# Side-chain changes in an antibody Fv modelled against a Streptomyces DUF7848 protein

The target was a DUF7848 domain-containing protein from Streptomyces.

Target sequence: MPLPEPPRPPGWAFVEDASDSPAVHETECTTCGEGPEPTVSQDVAVRQLWCAEHAARTGHTGFLALRVGLLRAVAVDGVPH

Starting Fv, numbered sequentially along each chain: VH: QVQLTESGPGLVAPSQSLSITCTVSGFPLADYRFHWVRQPPGKGLEWLVVIRVDGSTSYNSALKSRLSISKDNSKSQVFLKMNSLQTDDTAMYYCARSKLMNYWGQGTTLTVSS VL: DIELTQSPATLSVTPGDSVSLSCRASQSVGARLHWYQQKSHESPRLLIKYVFILESGIPSRFSGSGSGTDFTLSINSVETEDFGMYFCQQNYQTSLTFGGGTKLEIK

The two are predicted to dock like this:
């Protein structure tokens, strides 16, 4: 089920700005601070496998999952004047 | 209780090699990555190297030719070697654990002097 | 390597002042920008991770902001235990780097 489109203020739209600051996907153990390498861990399945293997080795079962991205507001109607 | 303790020679002559050890306790060394970071007196922090759970490493690019890191999981020890020491290698040397270095040892001082 | 430039080199303030410390990266580091505190004669302490997230046990008077190449650590109403060195650090590349540091000292 797709997420609903968020509401936006009149005259503005929001786009994700990944050109200079790509979104960060991170996974981090809340007990010890370890996590998978960031390079290929953009795949959810790879991050989940890392969490399962870490839990088996250490007994730590809590994980922080982050996605941090940037948005840019852009004018859409051109009637500001 | 998580503990990291650095130990080393204290004083070495220029052109010699450094060998310092981080001894850990309170957790299995094999489950974590470890960093070496140094700090010259009155100066900032300089990251040197990391060794990961799988034994892979990454090095400070300016110092890569002089550095090596290794570990012995059975002894709970991480080792730093640095060759061709100069006086500007004088610093406090720290080991640190985990991705973002959220646990640190108290450091060991290296002085490079004739 | 990514160079991190911190400014100012030194901030002299009175307890109760609010301050902001700057970190500028030579190229984008995404959100992989973190802050450490180091008090005199102590080991560094992780303070803020991923630009915005306070490490457990860090007081709420600390905050982080920024994006891309420009980042700020803010302290709202400095307390006496806050004096010391502050370093930014990036792990966007596998060769990690720290900034040169900002010394926060009592006026």
């Amino acid at each position: 089920m797709p997420l609903p489109e968020p509401p936006r203020p009149p005259g503005w739209a929001f786009v994700e700005d990944a050109s200079d600051s790509p979104a960060v996907h991170e996974t981090e153990c809340t007990t010890c601070g370890e996590g998978p390498e960031p390079t290929v861990s953009q795949d959810v399945a790879v991050r989940q496998l890392w969490c399962a293997e870490h839990a088996a080795r250490t007994g730590h079962t809590g994980f922080l999952a982050l996605r941090v991205g940037l948005l840019r507001a852009v004018a859409v109607d051109g009637v500001p004047h | 209780q998580v503990q990291l303790t650095e130990s080393g020679p204290g004083l070495v002559a220029p052109s010699q090699s450094l060998s310092i050890t981080c001894t850990v306790s309170g957790f299995p060394l094999a489950d974590y990555r470890f960093h070496w970071v140094r700090q010259p007196p009155g100066k900032g922090l300089e990251w040197l190297v990391v060794i990961r759970v799988d034994g892979s490493t990454s090095y400070n690019s300016a110092l890569k030719s002089r550095l090596s890191i290794s570990k012995d999981n059975s002894k709970s020890q991480v080792f730093l070697k640095m060759n061709s020491l100069q006086t500007d290698d004088t610093a406090m040397y720290y080991c640190a654990r985990s991705k973002l270095m959220n646990y640190w040892g108290q450091g060991t001082t290296l002085t490079v002097s004739s | 390597d990514i160079e991190l430039t911190q400014s100012p080199a030194t901030l002299s303030v009175t307890p109760g002042d609010s301050v902001s410390l700057s970190c500028r990266a030579s190229q984008s580091v995404g959100a992989r920008l973190h802050w450490y505190q180091q008090k005199s004669h102590e080991s560094p302490r992780l303070l803020i991770k991923y630009v915005f997230i306070l490490e457990s046990g860090i007081p709420s008077r600390f905050s982080g902001s920024g994006s891309g190449t420009d980042f700020t650590l803010s302290i709202n109403s400095v307390e006496t235990e806050d004096f010391g060195m502050y370093f930014c650090q990036q792990n966007y590349q596998t060769s990690l780097t720290f900034g040169g540091g900002t010394k926060l000292e009592i006026k």

All structures and outcomes were computational predictions, and none was tested experimentally.

## Heavy-chain Y32V

According to the prediction, heavy-chain Y32V made the binder better at holding the target. In CDR-H1, valine lay against target Cys32 and Glu34, as tyrosine had. Neighbouring heavy-chain Asp31 exchanged its salt bridge to target Arg57 for a backbone hydrogen bond. The smaller side chain may have let the loop settle more comfortably, although the contacts gave no clear explanation. This mutant became the template, the best design so far and the basis for further changes.

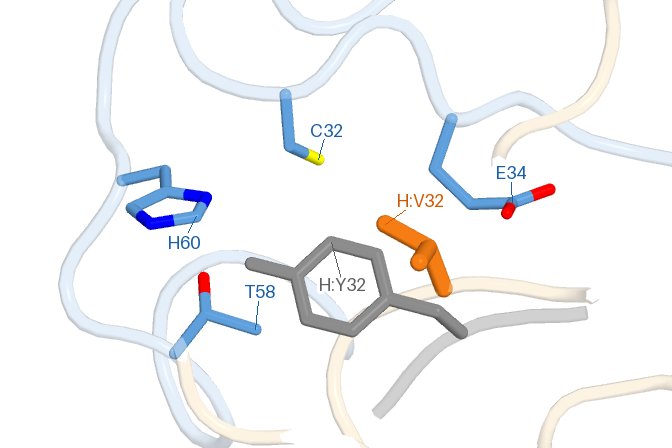
Heavy-chain Y32V beside target Cys32, Glu34, Thr58 and His60, with the old side chain gray, the new one orange and target residues blue. Here and below, any dashes link polar atoms that lie close in one sampled model; a bond that most other predictions lack is treated as absent in the text.

## Heavy-chain S98A and light-chain R32Y

Once heavy-chain S98A and light-chain R32Y were introduced, the predicted interaction strengthened. In CDR-H3, Ala98 stayed against target Gly33 but lacked serine's hydrogen bond to the Cys32 backbone. In CDR-L1, Tyr32 kept arginine's contacts with target Val24 and Pro38, and replaced the Glu26 salt bridge with hydrogen bonds to Glu26 and Gln42. A ring with a hydroxyl plausibly suited this partly nonpolar, partly polar surface, but neither change was tested alone. Both entered the template.

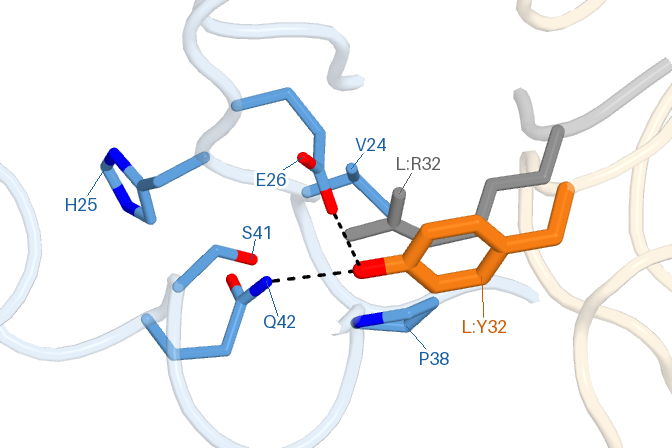
Light-chain R32Y with target Val24, Glu26, Pro38 and Gln42.

## Heavy-chain R97W and light-chain F52V

Given heavy-chain R97W and light-chain F52V, the binder was expected to bind far worse than the template. Heavy-chain position 97, in CDR-H3, only grazed target Cys32 as either residue. In CDR-L2, Phe52 had covered target Val68 and Leu70, whereas valine made no lasting contact. Lost hydrophobic coverage, a loop disturbed by the bulky tryptophan, or both could have been responsible. Neither change was kept.

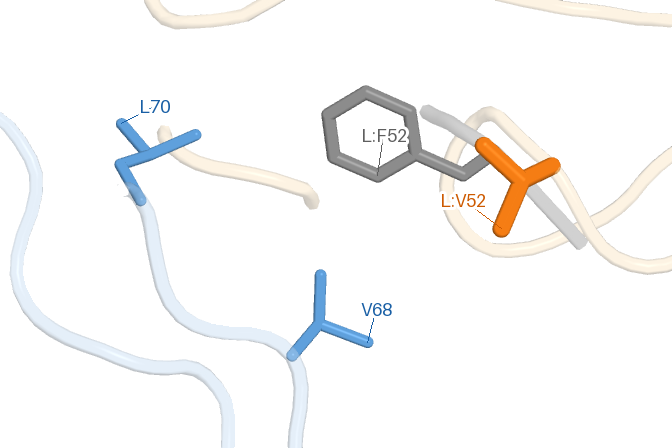
Light-chain F52V with target Val68 and Leu70.

## Light-chain A31F

With light-chain A31F, predicted binding improved over the template. Alanine at this CDR-L1 position had reached only target Val24 and Val68. Phenylalanine extended the contact to Ser21, Gly69 and Leu70, and light-chain Tyr50 also came against target Val68. The ring probably buried a largely nonpolar patch that a methyl group had left exposed. The change was carried forward.

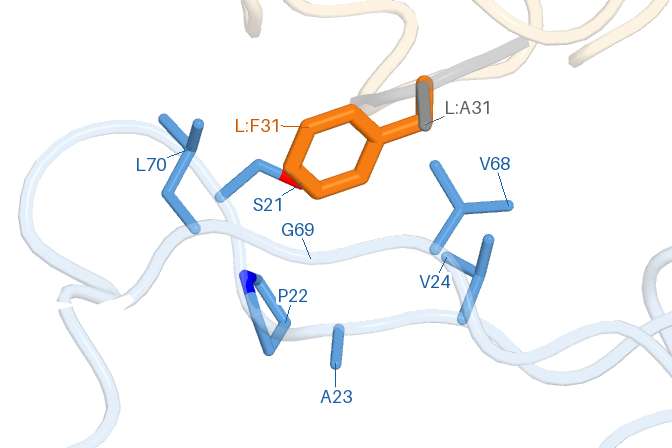
Light-chain A31F with target Ser21, Val24, Val68, Gly69 and Leu70.

## Heavy-chain V53I

Carrying heavy-chain V53I, the modelled complex appeared about as stable as the template. Isoleucine retained this CDR-H2 position's contact with target Arg57 and also reached Glu34, while heavy-chain Asp31 lost its backbone hydrogen bond to target Arg57. An extra carbon between charged residues seemed to offer little, and valine was retained.

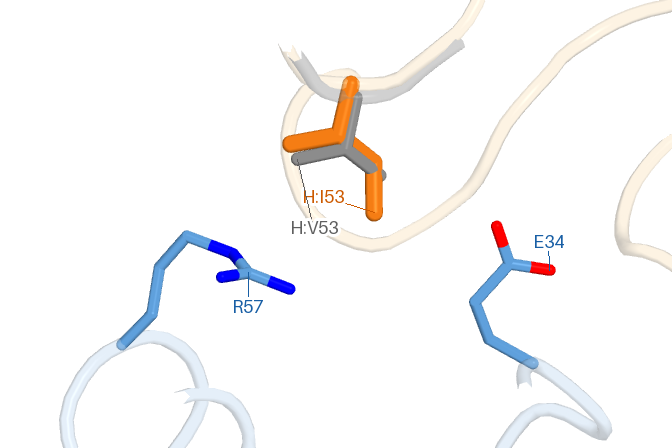
Heavy-chain V53I with target Glu34 and Arg57.

## Heavy-chain R33N and light-chain G30E

Heavy-chain R33N with light-chain G30E left the binder, by prediction, no better or worse at holding the target. In CDR-H1, Arg33 had formed salt bridges with target Glu34 and Glu37 and a hydrogen bond to the Gly35 backbone. Asparagine engaged only Glu34, through packing and hydrogen bonds. In CDR-L1, Glu30 met target Ser21, Pro22 and Val24, where glycine had merely brushed Ser21. The effects could have been small or offsetting, and the template was unchanged.

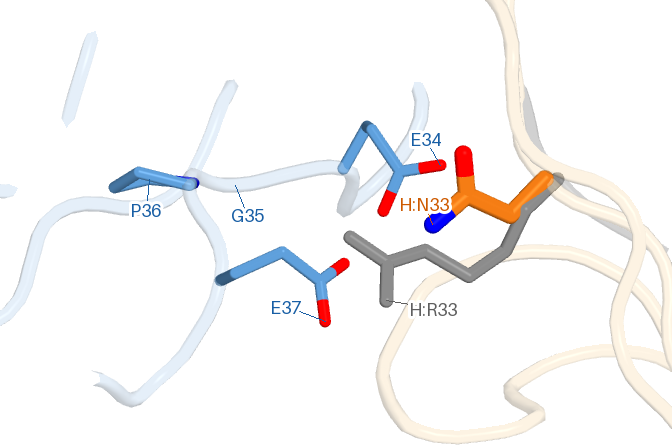
Heavy-chain R33N with target Glu34, Gly35, Pro36 and Glu37.

## Light-chain F31P

After light-chain F31P was introduced, the computed interaction weakened. Proline touched target Val24 and Val68 but gave up Ser21, Gly69 and Leu70, and light-chain Tyr50 lost its contact with target Val68. The compact ring apparently could not span the patch and may also have constrained the loop. Phenylalanine stayed.

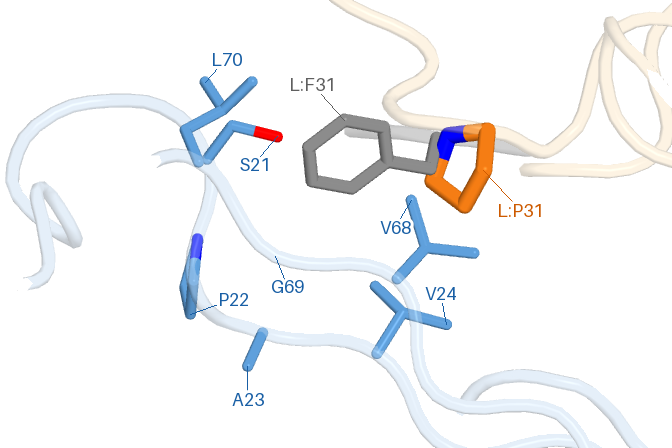
Light-chain F31P with target Ser21, Val24, Val68, Gly69 and Leu70.

## Heavy-chain R33N

With heavy-chain R33N alone, the binder was expected to bind much like the template. Asparagine again lost the salt bridges to target Glu34 and Glu37, but rested against Glu34 and bonded to it through its own backbone. The bridges therefore seemed dispensable, perhaps because the cost of removing water from charged groups offset their attraction. The change was not adopted.

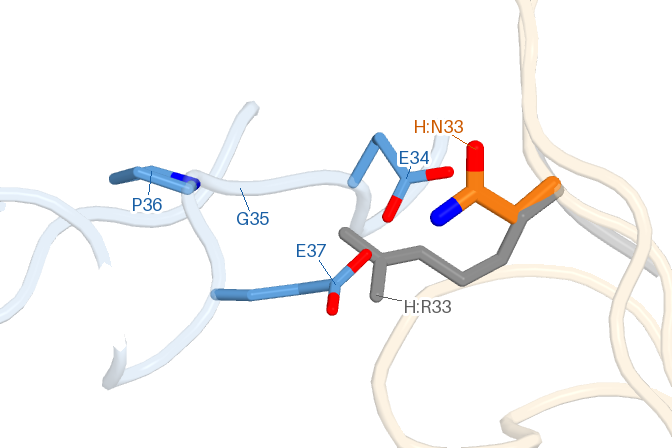
Heavy-chain R33N beside the target loop from Glu34 to Glu37.

## Light-chain G30Y

For light-chain G30Y, predicted binding held steady. Tyrosine lay against target Ser21 and Pro22, a loop that glycine had scarcely reached. The added contact brought no evident benefit, possibly because it lay at the rim of the interface, and glycine remained.

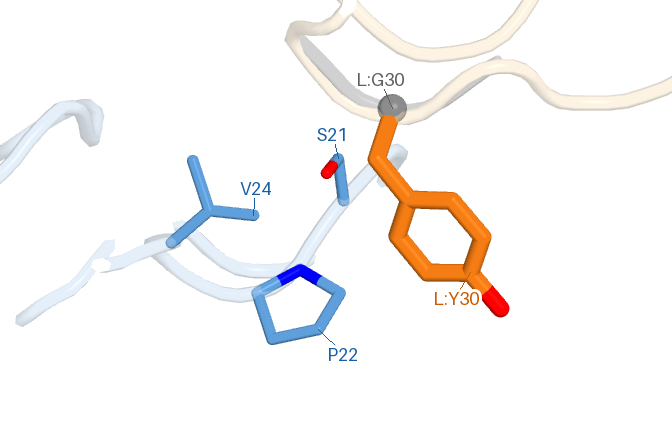
Light-chain G30Y with target Ser21, Pro22 and Val24.

## Light-chain F31I

The modelled complex carrying light-chain F31I appeared less stable than the template. Isoleucine kept target Val24 and Val68 but fell short of Ser21, Gly69 and Leu70. This suggested that hydrophobicity was insufficient without the reach and flat face of an aromatic ring. The mutant was set aside.

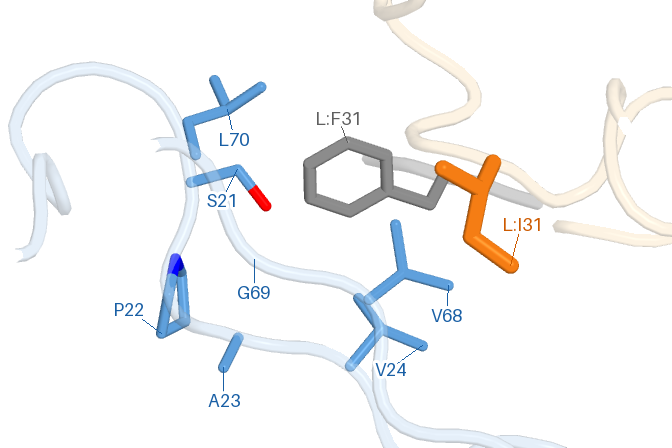
Light-chain F31I with target Ser21, Val24, Val68, Gly69 and Leu70.

## Heavy-chain A30Q

The prediction for heavy-chain A30Q showed a binder no better or worse at holding the target. Both residues at this CDR-H1 position bonded to target Arg57 through their backbone, an interaction that needs no particular side chain. Glutamine added no contact and was not kept.

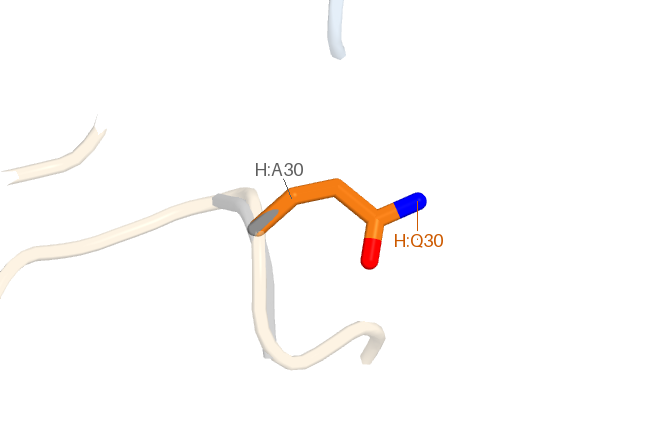
Heavy-chain A30Q, with no target residue close enough to be drawn.

## Light-chain F31Q

Introducing light-chain F31Q weakened the predicted interaction. Glutamine formed a hydrogen bond with target Ser21 and still touched Val24 and Val68, but left Gly69 and Leu70 uncovered. The polar bond apparently did not repay the lost nonpolar contact, so the template kept phenylalanine.

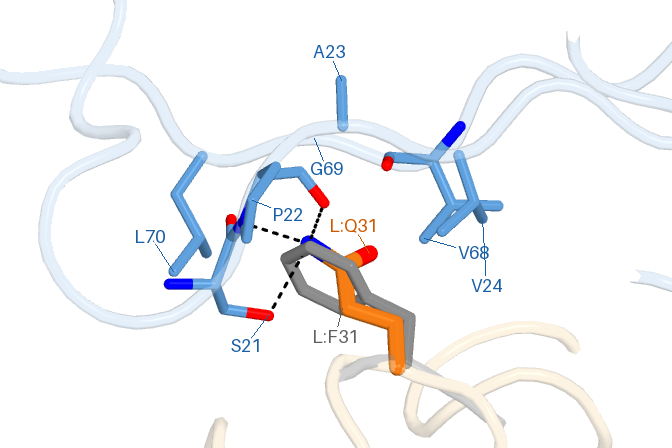
Light-chain F31Q with target Ser21, Val24, Val68, Gly69 and Leu70.

## Heavy-chain V32Y and A98Y

Given heavy-chain V32Y and A98Y, the binder was expected to bind far worse. The restored Tyr32 touched target Cys32 but no longer Glu34, and Tyr98 met target Cys32 instead of Gly33. Hydrogen bonds from heavy-chain Ala30 to target Arg57 and from heavy-chain Lys99 to the target Thr27 backbone also disappeared. Two large rings beside the same target loop probably crowded the interface, although their separate shares were unresolved. Both changes were discarded.

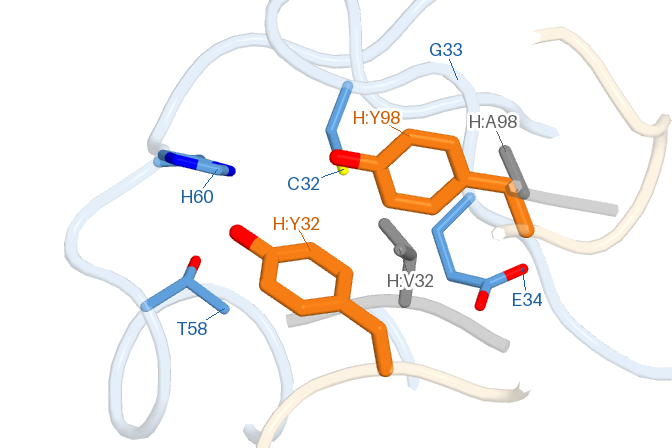
Heavy-chain V32Y and A98Y with target Cys32, Gly33, Glu34, Thr58 and His60.

## Light-chain F31Y

With light-chain F31Y, computed binding stayed level with the template. Tyrosine preserved all of phenylalanine's contacts and added a hydrogen bond to the target Leu70 backbone. The result supported the aromatic ring as the useful feature, with the hydroxyl merely tolerated. Phenylalanine was retained.

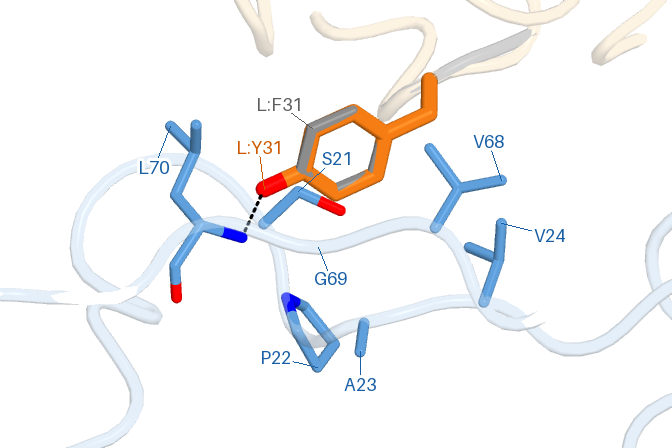
Light-chain F31Y with target Ser21, Val24, Val68, Gly69 and Leu70.

## Heavy-chain D31E

Carrying heavy-chain D31E, the predicted complex appeared as stable as the template. Like aspartate, glutamate in CDR-H1 bonded to target Arg57 through its backbone and leaned against Thr58 and His60. It also formed a hydrogen bond with His60, a gain perhaps offset by the cost of ordering a longer side chain. Aspartate stayed.

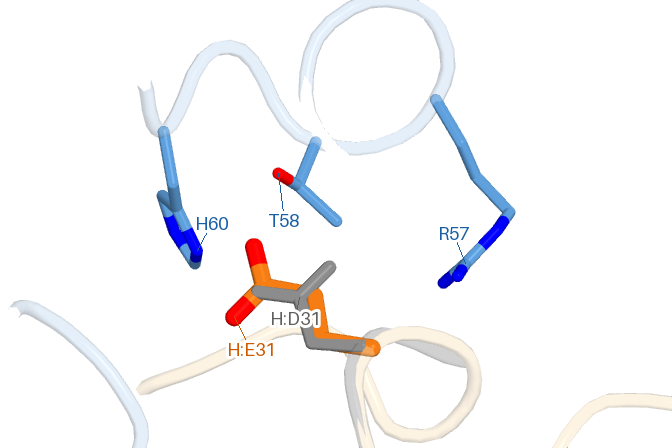
Heavy-chain D31E with target Arg57, Thr58 and His60.

## Light-chain F31N

According to the prediction, light-chain F31N made the binder worse at holding the target. Asparagine touched target Val24 and Val68 and bonded to the Val68 backbone, but lost Ser21, Gly69 and Leu70. As with glutamine, a hydrogen bond seemed a poor substitute for the ring's coverage, and the change was dropped.

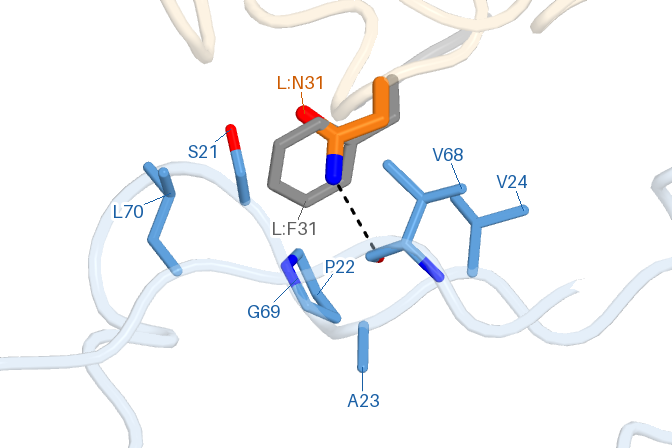
Light-chain F31N with target Ser21, Val24, Val68, Gly69 and Leu70.

## Heavy-chain R33K

Once heavy-chain R33K was introduced, the modelled interaction persisted essentially unaltered. Lysine preserved the salt bridges with target Glu34 and Glu37 but not the hydrogen bond to the Gly35 backbone. Since asparagine had fared similarly, this position appeared tolerant of both charged and neutral polar residues. Arginine remained.

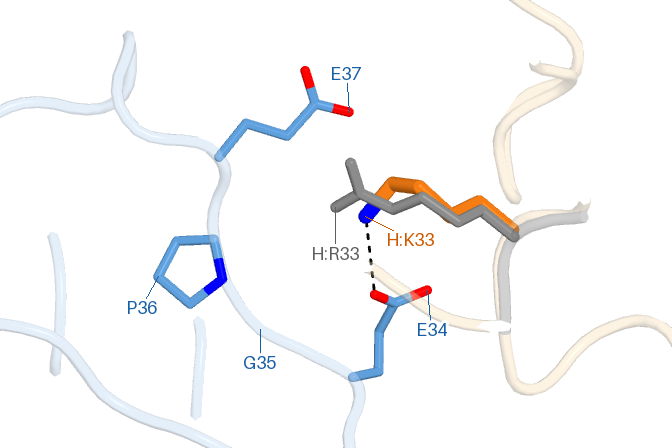
Heavy-chain R33K with target Glu34, Gly35 and Glu37.

## Heavy-chain A98S and light-chain G30N

With heavy-chain A98S and light-chain G30N, the binder was expected to bind about as well as the template. Heavy-chain Ser98 regained its hydrogen bond to the target Cys32 backbone and stayed against Gly33, while light-chain Asn30 contacted target Ser21. Neither change was kept. The tolerance of serine hinted that light-chain R32Y had supplied the earlier paired gain, though the accompanying G30N left this uncertain.

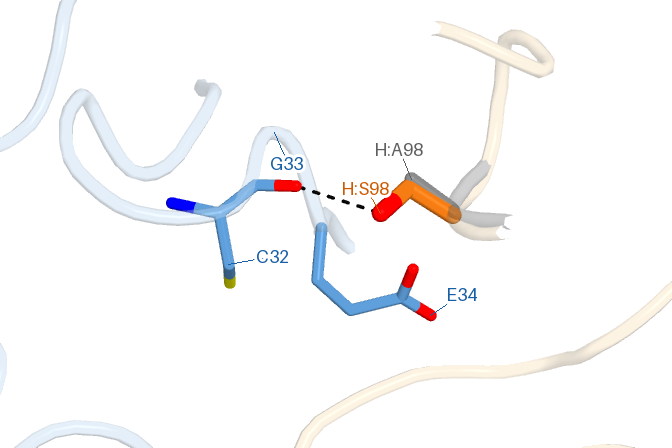
Heavy-chain A98S with target Cys32, Gly33 and Glu34.

## Final design and the target's preferences

The best design combined heavy-chain Y32V and S98A with light-chain A31F and R32Y. It was predicted to bind far better than the starting Fv, and its interface was modelled with confidence.

Final sequence: VH: QVQLTESGPGLVAPSQSLSITCTVSGFPLADVRFHWVRQPPGKGLEWLVVIRVDGSTSYNSALKSRLSISKDNSKSQVFLKMNSLQTDDTAMYYCARAKLMNYWGQGTTLTVSS VL: DIELTQSPATLSVTPGDSVSLSCRASQSVGFYLHWYQQKSHESPRLLIKYVFILESGIPSRFSGSGSGTDFTLSINSVETEDFGMYFCQQNYQTSLTFGGGTKLEIK

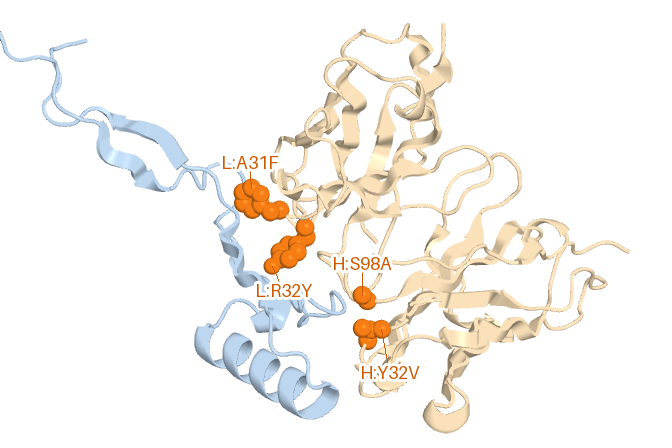
The whole final complex, with the target pale blue, the binder pale orange and side chains that differ from the start shown as orange spheres.

The predictions most clearly favored phenylalanine or tyrosine at light-chain position 31, spanning target Val24, Val68, Gly69 and Leu70. Alanine, proline, isoleucine and the amides all fared worse there. With less certainty, because the changes were paired, they favored light-chain Tyr32 against target Val24, Glu26, Pro38 and Gln42, and retention of light-chain Phe52 beside target Val68.

Around target Cys32 to Glu34, the predictions favored compact residues: valine at heavy-chain position 32 and alanine or serine at 98. Tyrosines at both positions, and heavy-chain R97W combined with light-chain F52V, were the most damaging changes.

The acidic target residues Glu26, Glu28 and Glu37 formed salt bridges with heavy-chain Lys99, light-chain Lys49 and heavy-chain Arg52, respectively, while light-chain Tyr50 and Ile53 covered target Leu66. These binder positions were never varied, so their importance remained untested. The changes tried at heavy-chain positions 30, 31, 33 and 53 and light-chain position 30 made little difference. Overall, the predictions favored aromatic coverage of the target's nonpolar patch and little bulk beside its Cys32 loop, and gave no evident reward for extra peripheral contacts.